Design review of a minibinder against the DUF937 domain-containing protein from Sporocytophaga

Target sequence: MIDQILKIAKDNLGPVLQQKEQLNSQQIDKTMEVAGESFNGGLKSMASSGNVNQLLNLFNGKSDPEGKQNFSNSIMKKFVPSLASKLGIDEAKAQSIGNSVVPFLLDKFSTEGGQAKDSGDLLKKFGIGGVGSITEKIGGFFK

Starting binder sequence: NSITKREVAKLILKEVVEEEDLDEAKSIVDNYYDQLNDDSVVTEDSIDELTELITLITIVVTQ

Co-folded model of the target and the binder:
């Protein structure tokens, strides 16, 4: 789903999490799993609360500091209790971990949105194939 | 012959998302256009906006 982004996050943040938070390899893997689940939960929360425009701004790489903070908060709200439960750590430590992981995921989300060649390419990055050309489907309404 | 951006988004989402996800997808479309207070008729200038919106919604509801 966002597995490539999570792989990059693990590669870049794994050493920091090991040194700063003293996580072993298995805990880092669980952290990335929780991060992915919390990211997806944050997406749904933003969409259902009427903040789709803020998601679109971030997805297209437009500057929206309020939207970035709202999305980050939505992810952290799910991430902290879930990670604390899964690793058996207190919420202060889970929050410290999230302060490293969540901003990285947000930056990659914006980057992947801005670098996609078209909607089909972007959907494939999120594991969605077989949709065809959304732009072409829209174009059909003008004739 | 006049159709809104909102209705175009819903019709295309019906083609691209799974049936069990369609109600959620339509709700997101409605929230988006309600918040913008925008029920304008679709034009060729709308293609990029609709493409981006439909793509994002498809990603969200498929999670």
């Amino acid at each position: 789903m966002i597995d490539q982004i999570l792989k990059i996050a693990k590669d870049n943040l794994g050493p920091v999490l090991q040194q700063k938070e003293q996580l072993n390899s298995q805990q880092i893997d669980k952290t990335m799993e929780v991060a992915g689940e919390s990211f997806n939960g944050g997406l749904k929360s933003m969409a259902s609360s009427g903040n789709v425009n803020q998601l679109l701004n971030l997805f297209n790489g437009k500057s929206d500091p309020e939207g970035k903070q709202n999305f980050s908060n939505s992810i952290m709200k799910k991430f902290v209790p879930s990670l604390a439960s899964k690793l058996g750590i207190d919420e202060a430590k889970a929050q410290s971990i999230g302060n490293s992981v969540v901003p990285f995921l947000l930056d990659k989300f914006s980057t992947e949105g801005g670098q996609a060649k078209d909607s089909g390419d972007l959907l494939k990055k999120f594991g969605i194939g077989g949709v065809g050309s959304i732009t072409e489907k829209i174009g059909g309404f003008f004739k | 012959n006049s159709i809104t951006k909102r209705e175009v988004a819903k019709l295309i989402l019906k083609e691209v998302v799974e049936e069990e996800d369609l109600d959620e997808a339509k709700s997101i479309v409605d929230n988006y256009y309600d918040q913008l207070n925008d029920d304008s008729v679709v034009t060729e200038d709308s293609i990029d906006e609709l493409t981006e919106l439909i793509t994002l919604i498809t990603i969200v509801v498929t999670q």

All structures and binding effects here are model predictions, and experiments might show something different.

The first variant makes the changes Y32→H/L50→I/I59→L in the starting binder. Y32, in helix 2, lies against target V52, N53 and L56. In helix 3, L50 meets target I138, and I59 meets target F59, L123 and F126. Relative to this parent sequence, the variant reduces predicted binding. I50 keeps its partner, but H32 no longer reaches target L56, and L59 trades its whole cluster for target I128. Binder T51 also loses its hydrogen bond to target T135. Poorer seating of helix 3 is a plausible cause, though no one change can be blamed.

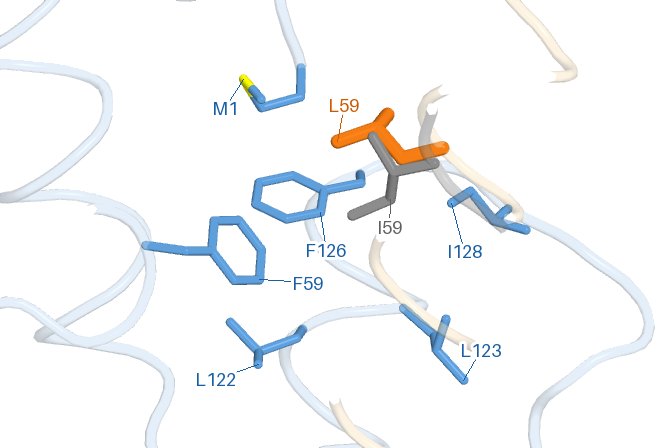
Close-up of I59→L with the old side chain in gray, the new one in orange and target residues, including F59, L123, F126 and I128, in blue. These views use one predicted model apiece and draw its polar contacts as dashes; only those that persist from model to model count as bonds in the text.

E52→S replaces a helix 3 glutamate that rests against target N60 and hydrogen-bonds to it. Scored against the target, the variant shows a predicted gain in affinity and becomes the parent sequence. Serine keeps the hydrogen bond, and neighboring binder L53 now reaches target L56, although some contacts elsewhere on helix 3 lapse. A short, neutral side chain may make the same bond at less cost than a flexible, charged one.

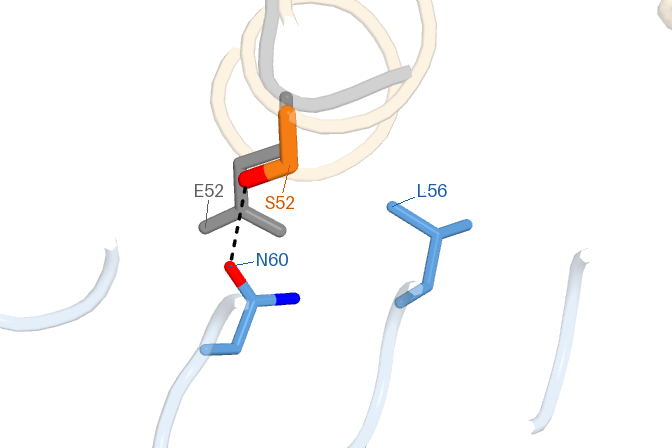
Close-up of E52→S with target L56 and N60.

L11→W/I28→F/T55→W puts an aromatic ring in each helix. Binder L11 touches target F141, I28 touches target A47 and V52, and T55 sits against target F59, L122 and L123. The model suggests that these changes leave affinity lower than before. W11 and F28 find no new partners. W55 reaches target A116 and V131 but gives up L122, while binder T58 and I59 both lose target L123. The tryptophan may crowd its neighbors, although it is not tested alone.

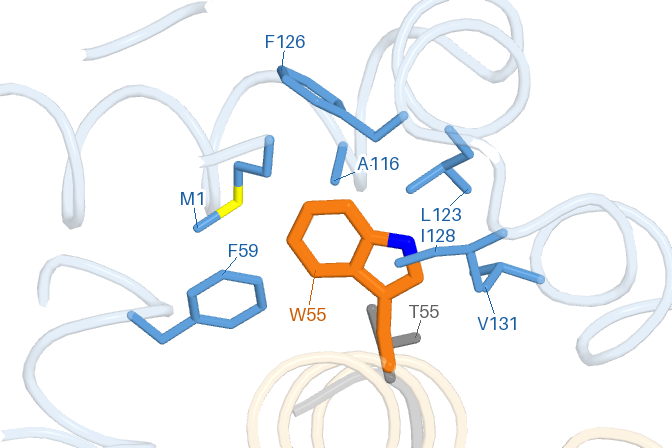
Close-up of T55→W with target F59, A116, L123 and V131.

E24→Y/L53→F/T62→L alters a helix 2 glutamate that forms a salt bridge with target K44, along with helix 3 residues touching target L56 and I128, respectively. The effect on predicted binding is to improve it, and all three changes are carried forward. Y24 only grazes target K44 and A47, so the salt bridge appears dispensable. F53 and L62 keep the same partners, and binder Q63 gains hydrogen bonds to target K44 and the backbone of F126. Larger nonpolar side chains may cover target L56 and I128 better, but their shares of the gain cannot be separated.

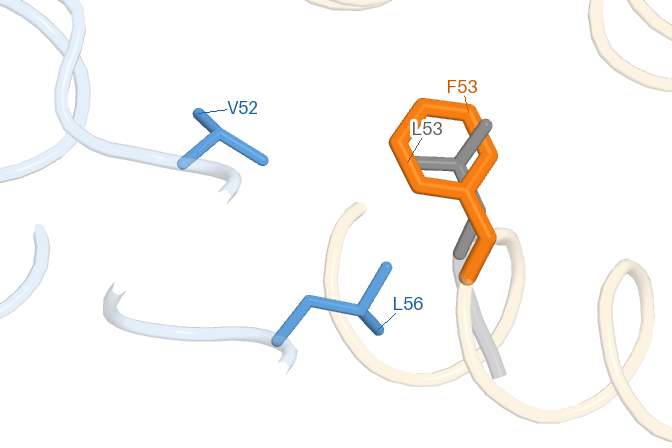
Close-up of L53→F with target V52 and L56.

I12→V shortens a helix 1 side chain that contacts target K137, I138 and F141. Against the target, this variant scores as essentially no change in predicted affinity, and the parent sequence stays. Valine keeps K137 and I138 but loses F141, while binder E15 settles against target K137. The extra carbon of isoleucine seems to contribute little.

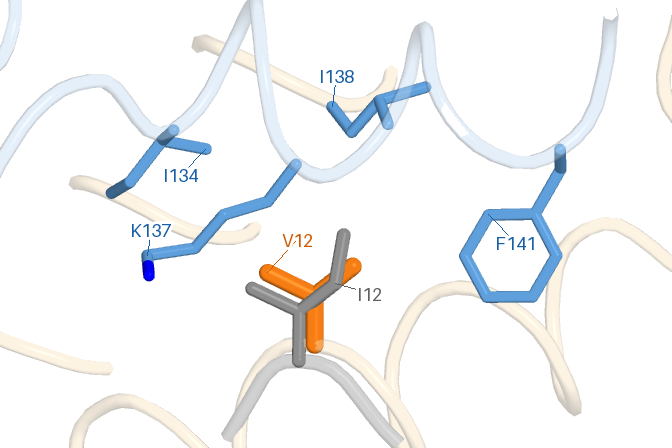
Close-up of I12→V with target K137, I138 and F141.

In L11→K/E15→Y/V60→I, the original binder residues are a leucine on target F141, a glutamate in a salt bridge with target K137, and a helix 3 valine that only brushes target L43, K44, A47 and L55. The model puts affinity below that of the parent sequence. I60 makes firmer contact with target A47 and L55. However, K11 brings a charge beside the F141 ring, Y15 touches K137 without the salt bridge, and binder Q63 loses its bond to the target F126 backbone. These costs may outweigh any better fit at position 60.

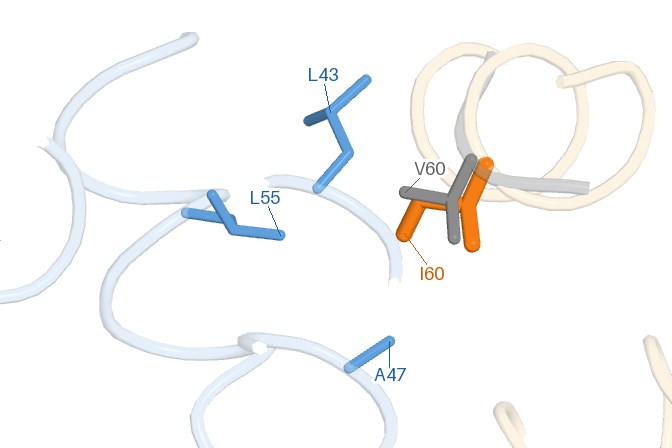
Close-up of V60→I with target L43, A47 and L55.

I54→T changes a helix 3 residue lying against target I134 and I138. What this does to predicted binding is reduce it. Threonine hardly reaches either isoleucine, and binder T51 loses its hydrogen bond to target T135. Threonine is branched like isoleucine but is smaller and carries a hydroxyl, which probably suits this greasy surface poorly.

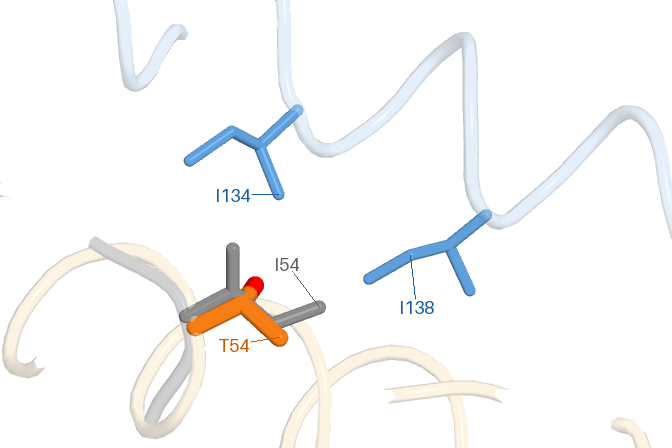
Close-up of I54→T with target I134 and I138.

I12→V/S46→N/V60→I combines two changes seen earlier with one at loop residue S46, which has no steady target contact. Binder I12 touches target K137, I138 and F141, and V60 sits loosely near target L43, K44, A47 and L55. The variant scores a predicted gain in affinity and becomes the parent sequence. V12 keeps all its partners this time, N46 makes no lasting contact, and I60 fits against target L43 and A47. Binder Y32 and T51 regain target V52 and I134, respectively. Since I12→V was neutral alone, better filling at position 60 is a reasonable explanation, though an indirect effect of N46 is possible.

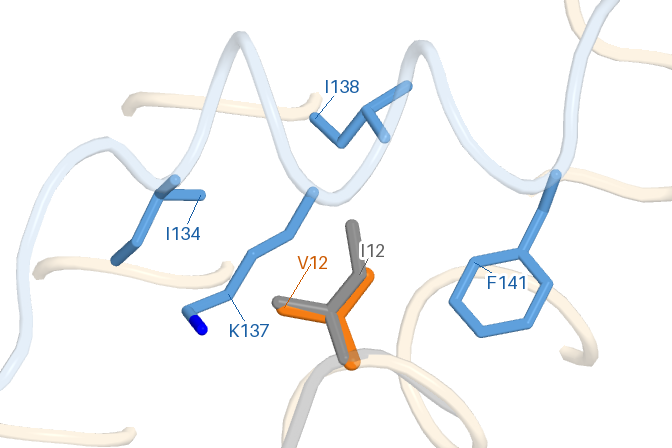
Close-up of I12→V with target K137, I138 and F141.

T58→S removes a methyl group from a helix 3 residue touching target L123 and I128. The model suggests that this leaves affinity lower than before. Serine keeps only I128, and the loss spreads: binder T55 lets go of target L122, and I59 lets go of target L123. The methyl group likely helps several neighboring side chains fit closely together.

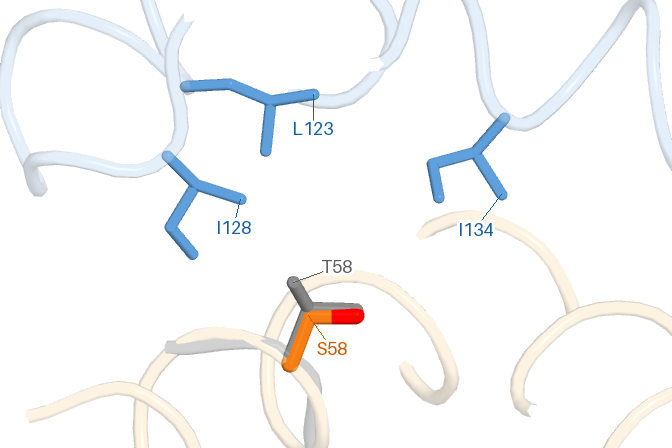
Close-up of T58→S with target L123, I128 and I134.

E15→R/Y32→L/L50→K involves all three helices. Binder E15 pairs with target K137 and touches F141, Y32 covers target V52, N53 and L56, and L50 meets target I138. Predicted binding falls far below that of the parent sequence. The binder shifts on the target, with R15 close to the like charge of K137, L32 scarcely in contact, and K50 against target L56 instead of I138. Charge repulsion and lost hydrophobic contact could both contribute, and new hydrogen bonds from binder Q35 do not compensate.

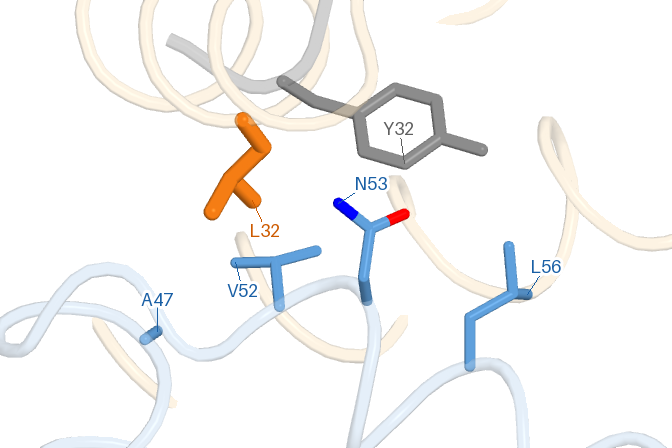
Close-up of Y32→L with target A47, V52, N53 and L56.

I59→R places a long, charged side chain where isoleucine sits among target F59, L123 and F126. Scored against the target, it gives a predicted loss in affinity. The arginine leaves that cluster to touch target M1 and form a salt bridge with target E112. The binder moves too, and its V12 loses target K137 and I138. The hydrophobic site probably cannot accommodate a charge, and the new salt bridge does not pay for leaving it.

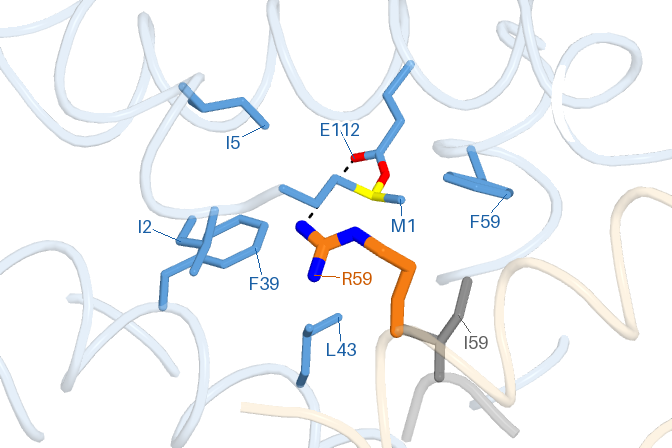
Close-up of I59→R with target M1, F59 and E112.

L56→M changes the binder's leucine in the middle of helix 3, which contacts target L55, L56, F59 and F109. The model suggests that affinity ends up far lower than before. Methionine keeps the other partners but loses F109. That is a small difference for so large a drop, and it suggests that the site depends on leucine's branched shape as well as its hydrophobicity.

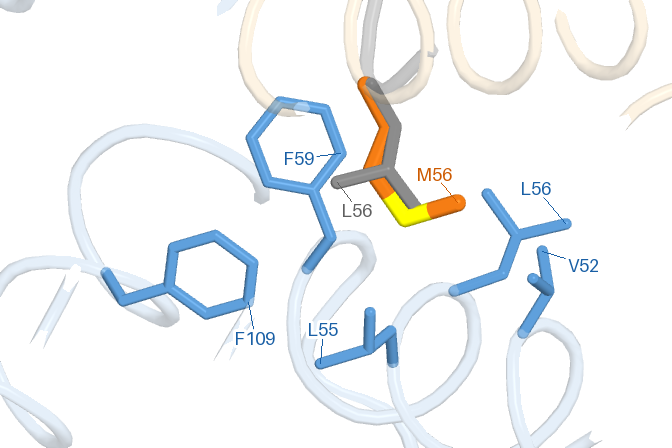
Close-up of L56→M with target L55, L56, F59 and F109.

F53→R/I59→V/Q63→N alters binder F53, which covers target L56, and I59, which meets target F59, L123 and F126. It also shortens the terminal Q63, which hydrogen-bonds to target N40 and the backbones of M1 and F126. The effect on predicted binding is to reduce it sharply. The model cannot place this binder reliably, so there are no new contacts to interpret. A charge on a hydrophobic patch and shorter reach at the other two sites are all possible causes.

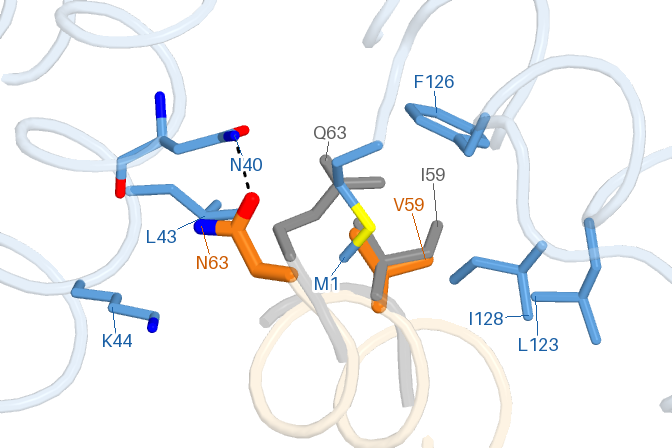
Close-up of Q63→N and I59→V with target M1, N40, L123 and F126.

L56→V returns to the binder leucine that contacts target L55, L56, F59 and F109. This variant scores a large predicted loss in affinity. Valine reaches neither L55 nor F109, and binder T55 loses target F59. Both replacements at this position give up F109 and fare much worse, which supports the inference that leucine's length and shape are needed to fill the site.

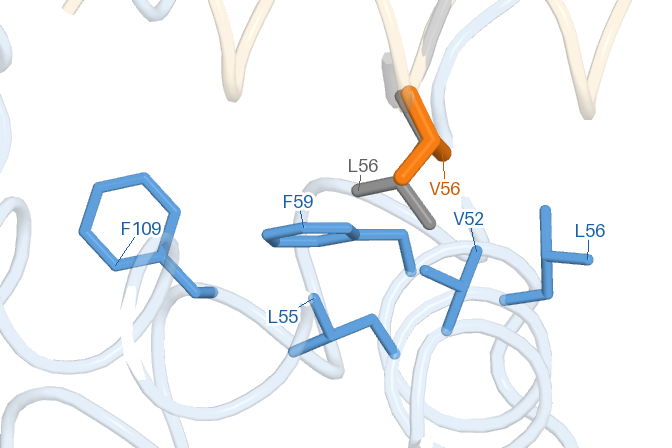
Close-up of L56→V with target L55, L56, F59 and F109.

Y24→M/V42→F/F53→L changes a binder tyrosine that grazes target K44, a loop valine against target F142, and the phenylalanine on target L56. The model leaves affinity far below that of the parent sequence. M24 stays marginal, L53 still touches L56, and F42 spreads across target I138, F141 and F142, while binder V8 and T51 lose target I138 and I134, respectively. The contacts do not explain a drop this large, though crowding by F42 or losing the ring at position 53 may contribute.

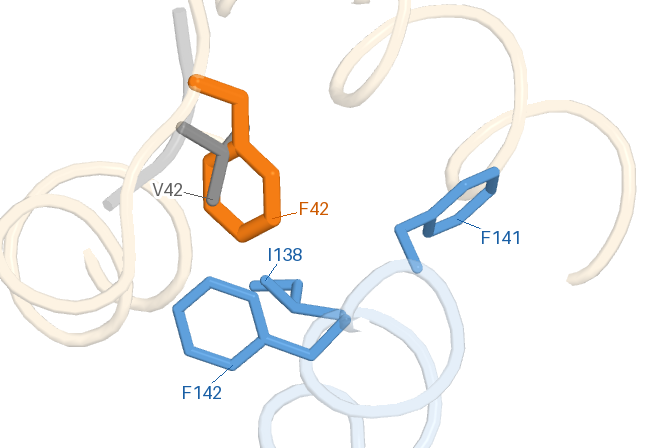
Close-up of V42→F with target I138, F141 and F142.

Q63→W replaces the terminal glutamine, with its hydrogen bonds to target N40 and the M1 and F126 backbones. Relative to the parent sequence, it greatly reduces predicted binding. Tryptophan touches target D3, F39, L43 and F126, hydrogen-bonds to D3 and keeps the F126 bond. However, it loses M1 and holds N40 only through its own backbone, and binder T55 loses target L122. Glutamine's slim amide, which both donates and accepts hydrogen bonds, seems to fit here better than a bulky ring.

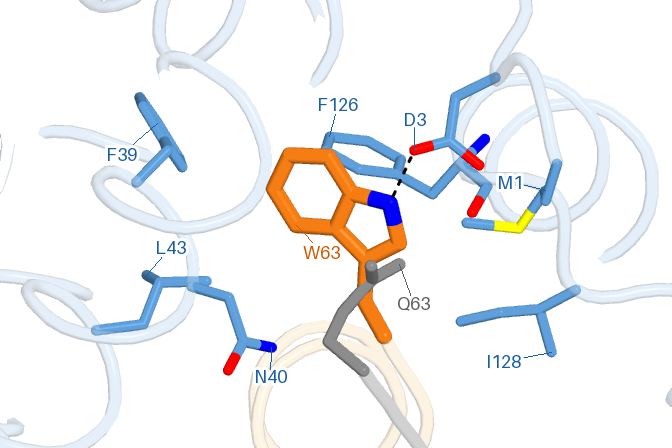
Close-up of Q63→W with target M1, D3, F39, N40, L43 and F126.

V12→P/F53→Y/I60→L changes binder residues resting on target K137, I138 and F141, on target L56, and on target L43 and A47, respectively. Scored against the target, the variant shows a large predicted loss in affinity. No dependable bound arrangement emerges. Proline lacks the backbone hydrogen that a helix needs and may disrupt helix 1, but the other two changes cannot be ruled out.

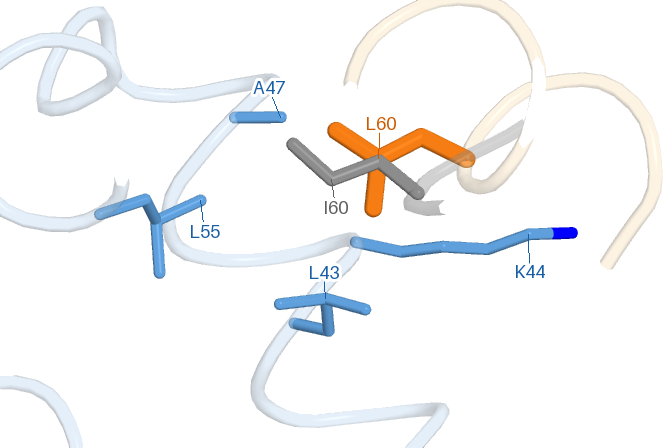
Close-up of I60→L with target L43, K44, A47 and L55.

The best design overall carries I12→V/E24→Y/S46→N/E52→S/L53→F/V60→I/T62→L. It is predicted to bind far better than the starting binder, and its interface is modelled with confidence.

Final binder sequence: NSITKREVAKLVLKEVVEEEDLDYAKSIVDNYYDQLNDDSVVTEDNIDELTSFITLITIIVLQ

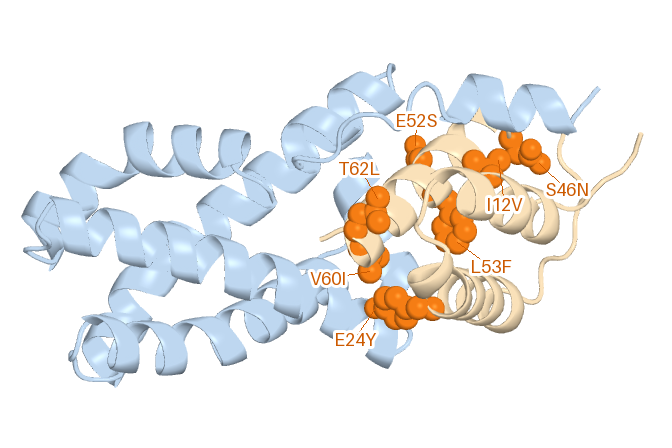
The final complex, with the target in pale blue, the binder in pale orange and side chains that differ from the start as orange spheres.

The predictions favor a binder whose helix 3 presents closely fitted, mostly hydrophobic side chains. The clearest preferences are for leucine at binder position 56, reaching target F109; isoleucine at 54, against target I134 and I138; isoleucine at 59, among target F59, L123 and F126; and threonine at 58, against target L123. At the polar edges, they favor serine at 52 for target N60 and glutamine at 63 for target N40 and the M1 and F126 backbones.

Support is less direct for binder F53, I60 and L62, which arrived in combinations, and for keeping E15 opposite target K137, Y32 over target V52, N53 and L56, and a compact residue at 55. Position 12 accepts valine or isoleucine, and the salt bridge from position 24 appears optional. The predictions argue against charges on the hydrophobic face, shorter side chains at 54, 56 or 58, and tryptophan at 63, and less certainly against a positive charge facing target K137 or proline in helix 1. Even conservative swaps can be costly on this surface, and an added contact counts for little if it displaces one that already fits.